A phenylalanine on a loop of the target, a DUF4410 domain-containing protein, sat in the middle of this binding site, between a proline-rich stretch and a short helix bearing isoleucine and arginine. The binder was a 79-residue minibinder, and each variant was built on the best design so far, the current lead. All structures and outcomes here were computed from predicted complexes, not measured.

Target sequence: MRAAMLSAALLLSLAQTALATPALAAPVVAEIKVSVGPDLAKKADTIGTREFDLLATDLKRSIARKLPPRPGGGTLTLVIEDAKPNRPTAQQMSKTPGLSMESFGVGGARISGVYVAPGGARTPIDYSWYESDIRQARYGATWSDAETAFDKLAVRLSKDQFGPR

Starting binder: QEKFTVIIPEKKITEEDQKIFRILVKHGFPVWFNPEGEDNEELEELLKEIKKLFRENGGSEENDEEFVRRLRRLLRRRR

Modelled complex:
Amino acid sequence: MRAAMLSAALLLSLAQTALATPALAAPVVAEIKVSVGPDLAKKADTIGTREFDLLATDLKRSIARKLPPRPGGGTLTLVIEDAKPNRPTAQQMSKTPGLSMESFGVGGARISGVYVAPGGARTPIDYSWYESDIRQARYGATWSDAETAFDKLAVRLSKDQFGPR
Amino acid sequence: QEKFTVIIPEKKITEEDQKIFRILVKHGFPVWFNPEGEDNEELEELLKEIKKLFRENGGSEENDEEFVRRLRRLLRRRR
Repeated sequence: MRAAMLSAALLLSLAQTALATPALAAPVVAEIKVSVGPDLAKKADTIGTREFDLLATDLKRSIARKLPPRPGGGTLTLVIEDAKPNRPTAQQMSKTPGLSMESFGVGGARISGVYVAPGGARTPIDYSWYESDIRQARYGATWSDAETAFDKLAVRLSKDQFGPR
Repeated sequence: QEKFTVIIPEKKITEEDQKIFRILVKHGFPVWFNPEGEDNEELEELLKEIKKLFRENGGSEENDEEFVRRLRRLLRRRR
């Protein structure tokens, strides 16, 4: 009974291996650098500057979960070109009467960057995702939609899907 | 920051609300849903006017440029 189940698992493993396309390997990353782009930085008075550190940390963390840094890998440099909150930031609430912790909208992000392989080859990155269904946005925290965009990018990069600009 | 922030005081979001919201976001309005609508008669009247304008423009996301043009005129009159 146990032996028969183990045999089936081995057969499934071999079948998956036989169906795998050659050369579909995740890039090896030794270092992840994240910064906020100039267009987003100009929104400091609206969004609040403390949010930028949170966003950069969140993006770096999302990438590292799918592409854990490893010695001998390349350098991944990412820029958060845009980020929209799905709940008001503290700064937005202070500047706009009527906004509260219960207010919500759609959010998302756009990220650009470059992967520089250990041999020096450069692969550009340009990715964006924004929520389009307001009913989904009301269940998240301030940056849940931006984090969804970050997670989607991380999955794409783990599949070597850098995408053109 | 002369932007016209739109705050929608609706407890239940309909398909019409989503169409209006998508148009506003596409055209750069900072748009927020605010389910707390207590003592928000002015906002409820504004929402009625926005919905009326949307329906007069065909009740769809097509030809949204004319809807937005008319909406901007509406918002200016109320300031």

In the starting model, the binder's second strand ran alongside that phenylalanine, target F104, while its first helix faced target I134 and R135.

## F21->N and F33->V

Together, F21->N in the first helix and F33->V in the second strand strengthened the modelled interaction. N21 kept the contact with target I134 but lost V106. V33 preserved the backbone hydrogen bond to target F104 and the packing against F104 and I134. Nearby, binder E10 replaced I13 against F104 and formed a salt bridge with target R138, while binder R22 reached target S132. Neither mutation could be credited alone, and both were carried forward.

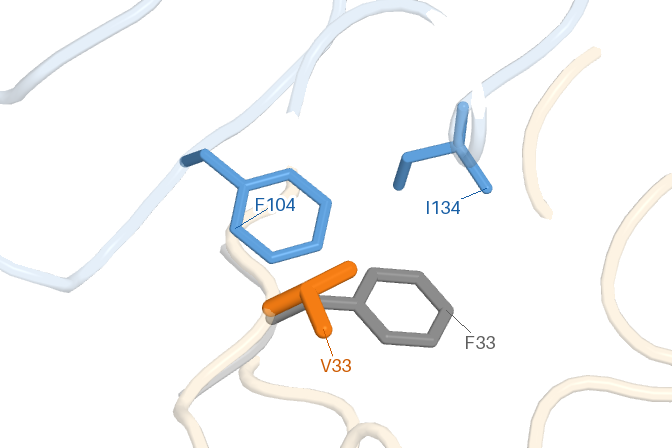
F33->V, with the old side chain in gray, the new one in orange, and target F104 and I134 in blue. Dashes in these pictures mark polar contacts in a single prediction; some don't hold up in repeat predictions, and the text doesn't count them.

## V33->F and N34->K

Combining V33->F with N34->K in the adjoining loop ranked worse, so the current lead stayed. N34 had hydrogen-bonded to target S103 and the backbone of G98, a role a long lysine may fill poorly. However, the variant could not be placed reliably, and either mutation might have been responsible.

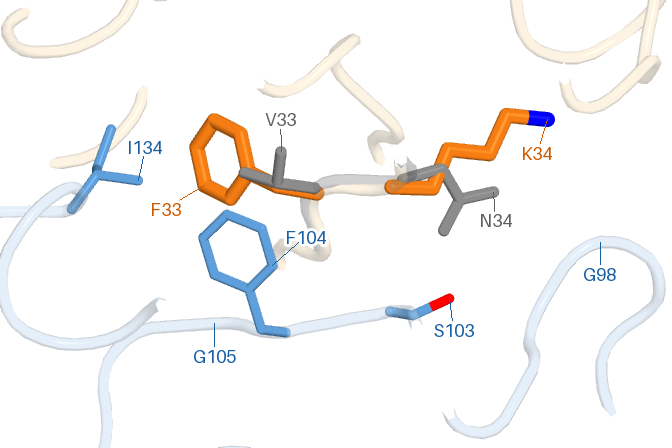
V33->F and N34->K near target G98, S103, F104 and I134.

## V33->D

V33->D was expected to give a far weaker binder and was dropped. Valine had rested against target F104 and I134, whereas the aspartate variant had no dependable binding geometry. Burying a negative charge between those hydrophobic side chains was probably too costly.

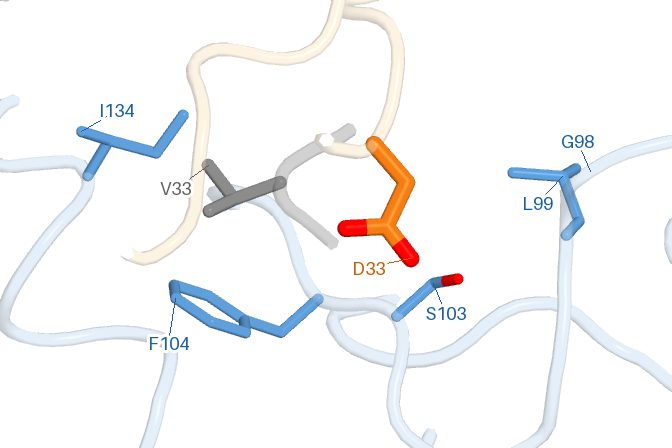
V33->D, laid onto the earlier design's pose, with target L99, S103, F104 and I134.

## Q18->E

In the first helix, Q18->E left the ranking essentially unchanged and was not kept. Glutamine had hydrogen-bonded to target D133 and the backbone of I134. Glutamate instead formed a salt bridge with target R135 but sat near the negative D133, so gains and losses may have cancelled.

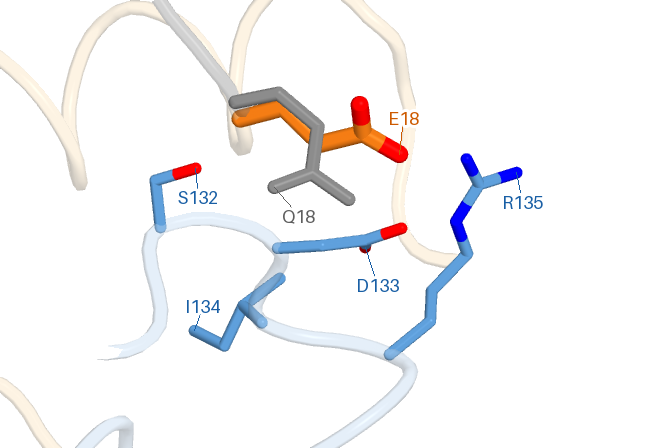
Q18->E beside target S132, D133, I134 and R135.

## V31->E

The modelled interaction became much weaker with V31->E in the second strand, and valine stayed. It had only grazed target F104, G105 and I134, so lost contacts hardly explained why the variant found no convincing placement. Glutamate may have disturbed the strand or brought charge too near a hydrophobic patch.

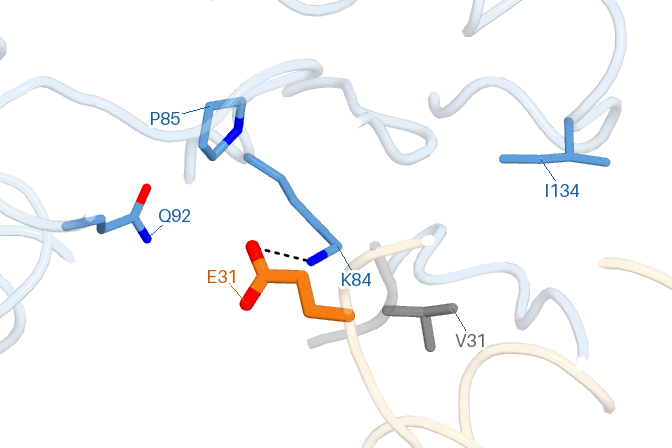
V31->E with target K84, P85, Q92 and I134.

## N21->W and W32->L

The pair N21->W and W32->L ranked far worse and was discarded. In the current lead, N21 touched target I134, while W32 spread from the second strand across target P85 through P88, L99, F104 and G105. Leucine could hardly cover that surface, but the variant's position was uncertain, and added bulk at 21 may also have hurt.

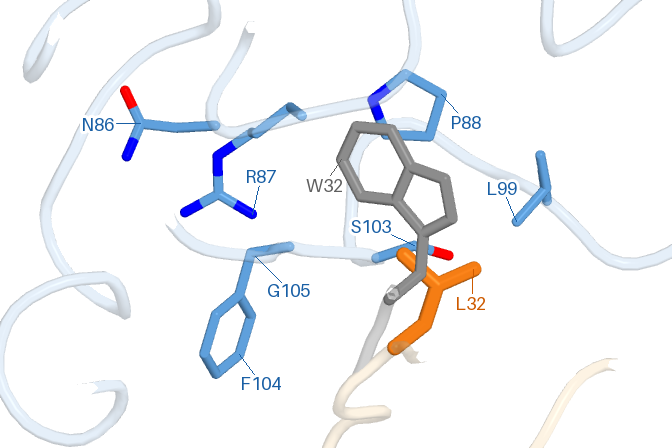
W32->L among target N86, R87, P88, L99 and F104.

## I13->S

I13->S, in the loop before the first helix, made for a much weaker predicted binder and was set aside. Isoleucine had leaned on target I134 and R135; with serine, no trustworthy complex emerged. A small polar side chain probably could not replace that nonpolar packing.

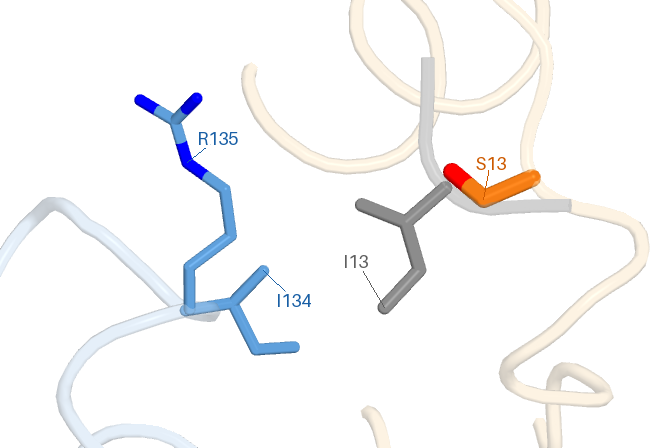
I13->S next to target I134 and R135.

## Q18->V

With Q18->V, the design was expected to be a stronger binder and became the current lead. Valine gave up glutamine's hydrogen bonds to target D133 and I134, and nestled against D133 and R135. Compact, uncharged packing apparently suited this spot better than the polar contacts of glutamine or glutamate.

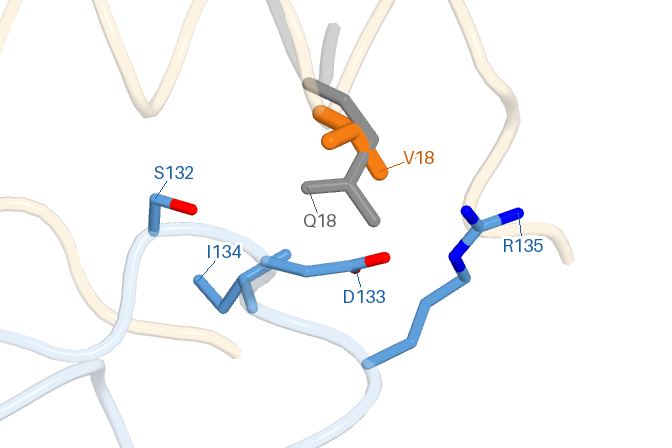
Q18->V facing target S132, D133, I134 and R135.

## E10->Q and I13->G

The loop mutations E10->Q and I13->G weakened the modelled interaction, and neither was retained. E10 had touched target F104 and formed a salt bridge with R138, which neutral glutamine only brushed. Glycine likewise lost most of I13's contact with target R135. Either loss could have mattered.

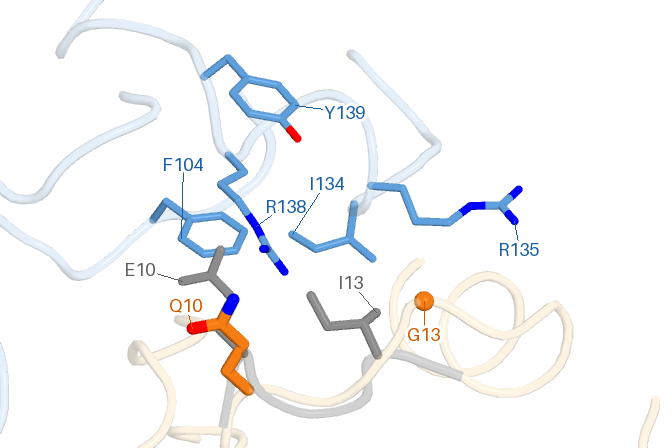
E10->Q and I13->G with target F104, I134, R135 and R138.

## N21->F

Restoring the starting residue through N21->F ranked worse, so asparagine remained. Both side chains touched target I134, and the visible loss lay elsewhere, in binder E10's packing against target R138. The contacts gave no clear explanation, but the result suggested that F21->N had helped in the first variant.

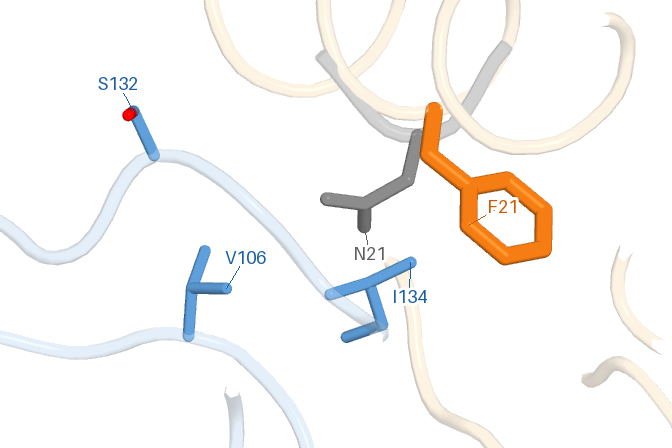
N21->F near target V106, S132 and I134.

## P30->E

The modelled interaction grew stronger with P30->E in the second strand, making this the current lead. Proline had made no lasting contact with the target, whereas glutamate hydrogen-bonded to target Q92. Removing proline, which fits poorly in most strands, may also have helped.

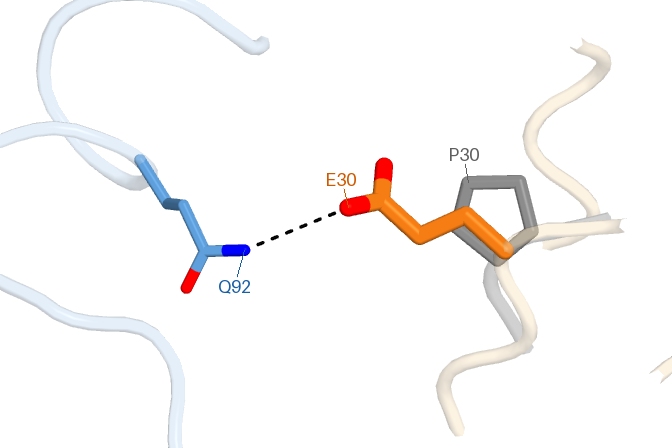
P30->E beside target Q92.

## V25->F and W32->L

A variant carrying V25->F in the first helix along with W32->L was expected to be a weaker binder and was rejected. F25 extended valine's contact with target V106 to K84 and Y130, but L32 held only target L99 and F104 from tryptophan's broad footprint. The loss at 32 was a plausible cause, though it was not isolated.

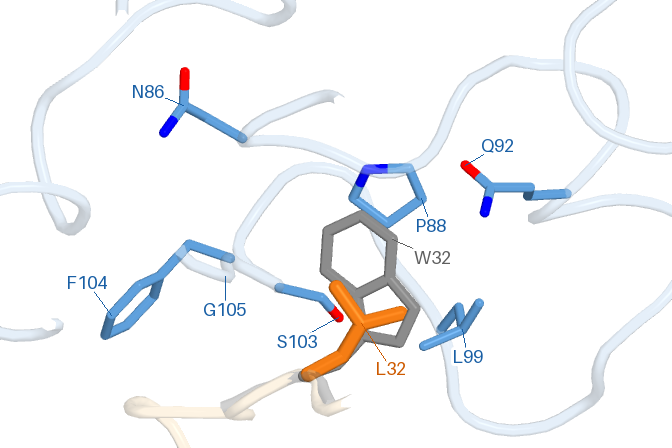
W32->L with target N86, P88, L99, S103 and F104.

## E30->L and P35->K

E30->L plus the loop mutation P35->K ranked worse, leaving the current lead in place. Leucine could not keep the hydrogen bond to target Q92, while lysine touched target E102 as proline had, without forming a salt bridge. Binder W32 also lost target N86. The two mutations' effects could not be separated.

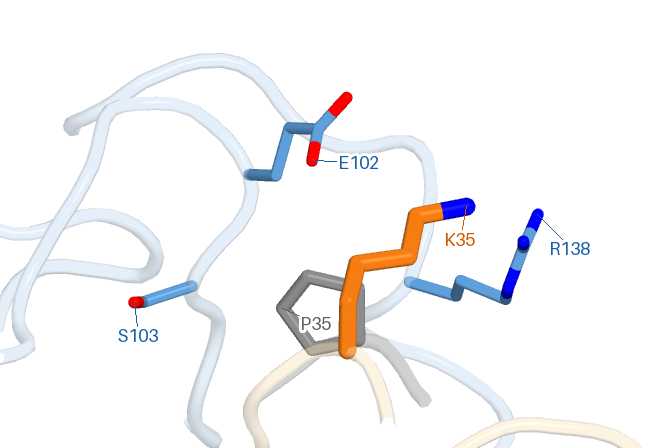
P35->K near target E102, S103 and R138.

## I7->Q and W32->R

Pairing I7->Q in the first strand with W32->R sharply weakened the modelled interaction, and both were dropped. Q7 lost isoleucine's contact with target L99, and R32 retained only L99 among tryptophan's partners. Hydrogen bonds from binder E30 to target Q92 and binder N34 to target G98 also vanished. Both mutations put polar groups at a hydrophobic leucine, so both may have contributed.

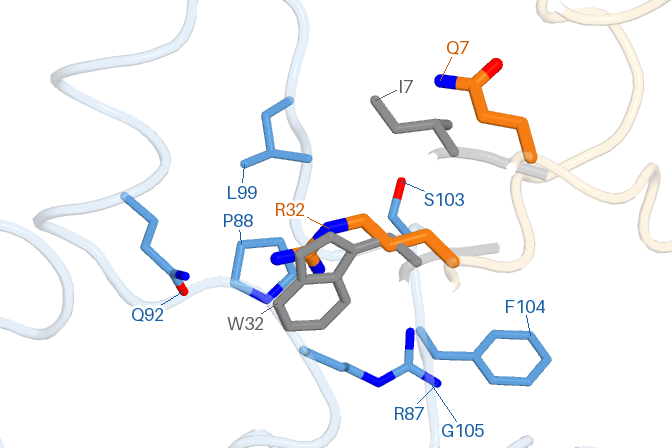
W32->R and I7->Q with target R87, P88, L99 and F104.

## W32->E

On its own, W32->E ranked far worse and was not adopted. Glutamate reached only target L99, and the binder also lost E30's bond to target Q92 and P35's contact with target E102. A small charged group seemed a poor substitute for a broad aromatic ring between these loops.

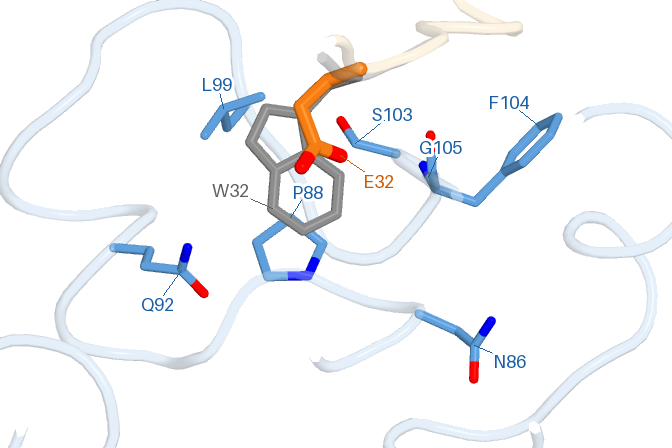
W32->E among target N86, P88, Q92, L99 and F104.

## W32->A

W32->A was expected to yield a far weaker binder, so tryptophan stayed. Alanine merely skimmed target L99, S103 and F104, and new contacts from binder T5 and I7 to target T96 and G98 did not compensate. Because alanine added no charge, the result pointed to the missing ring surface itself.

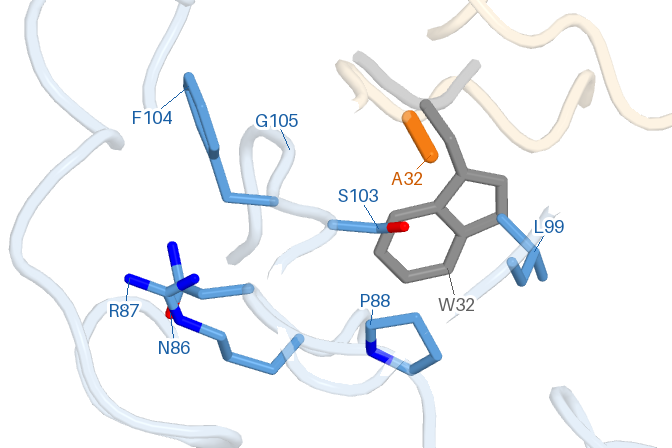
W32->A with target N86, R87, P88, L99 and F104.

## V33->F

Made alone, V33->F greatly strengthened the modelled interaction and was kept. Like valine, phenylalanine formed the backbone hydrogen bond to target F104 and lay against F104 and I134, so the larger ring presumably filled that space better. The gain came even though binder E30 lost its bond to target Q92. It also cast suspicion on N34->K in the earlier pairing, although the background had since changed.

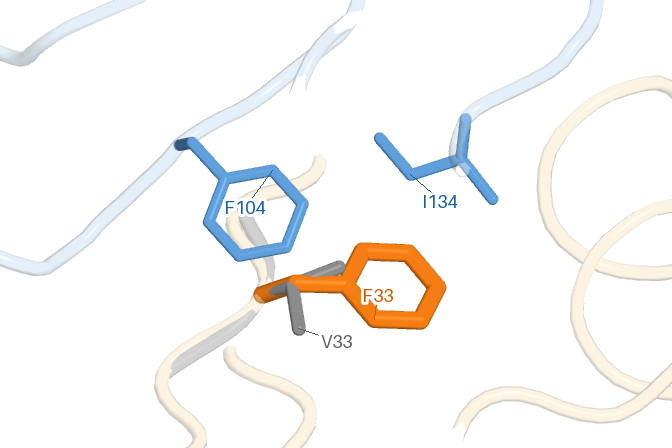
V33->F beside target F104 and I134.

## What this target wants from a binder

That last variant was the best overall and ranked far better than the start. It differed by Q18->V, F21->N and P30->E, with position 33 back at its original phenylalanine.

Final binder: QEKFTVIIPEKKITEEDVKINRILVKHGFEVWFNPEGEDNEELEELLKEIKKLFRENGGSEENDEEFVRRLRRLLRRRR

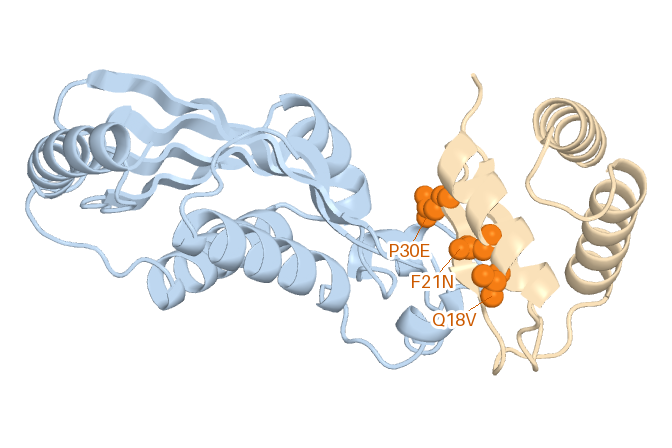
The final complex, with the target in pale blue, the binder in pale orange, and the side chains that differ from the start as orange spheres.

Above all, the predictions favored neighboring aromatics on the binder's second strand: W32 spanning the target loops around P88, L99 and F104, and F33 lying against target F104 and I134. Beside them, binder I7 covered target L99, and binder N34 supplied hydrogen bonds to target G98 and S103, though neither was tested alone.

Toward the target's short helix, they favored hydrophobic I13, compact V18, and asparagine over phenylalanine at 21, while binder E15 formed a salt bridge with target R135. Glutamate was preferred to proline at 30, although its hydrogen bond did not survive into the final model.

The predictions argued against shrinking W32, swapping I13 for a small polar residue, or placing a negative charge at binder positions 31, 32 or 33. Charge was better tolerated at the rim, around a center kept hydrophobic and well filled.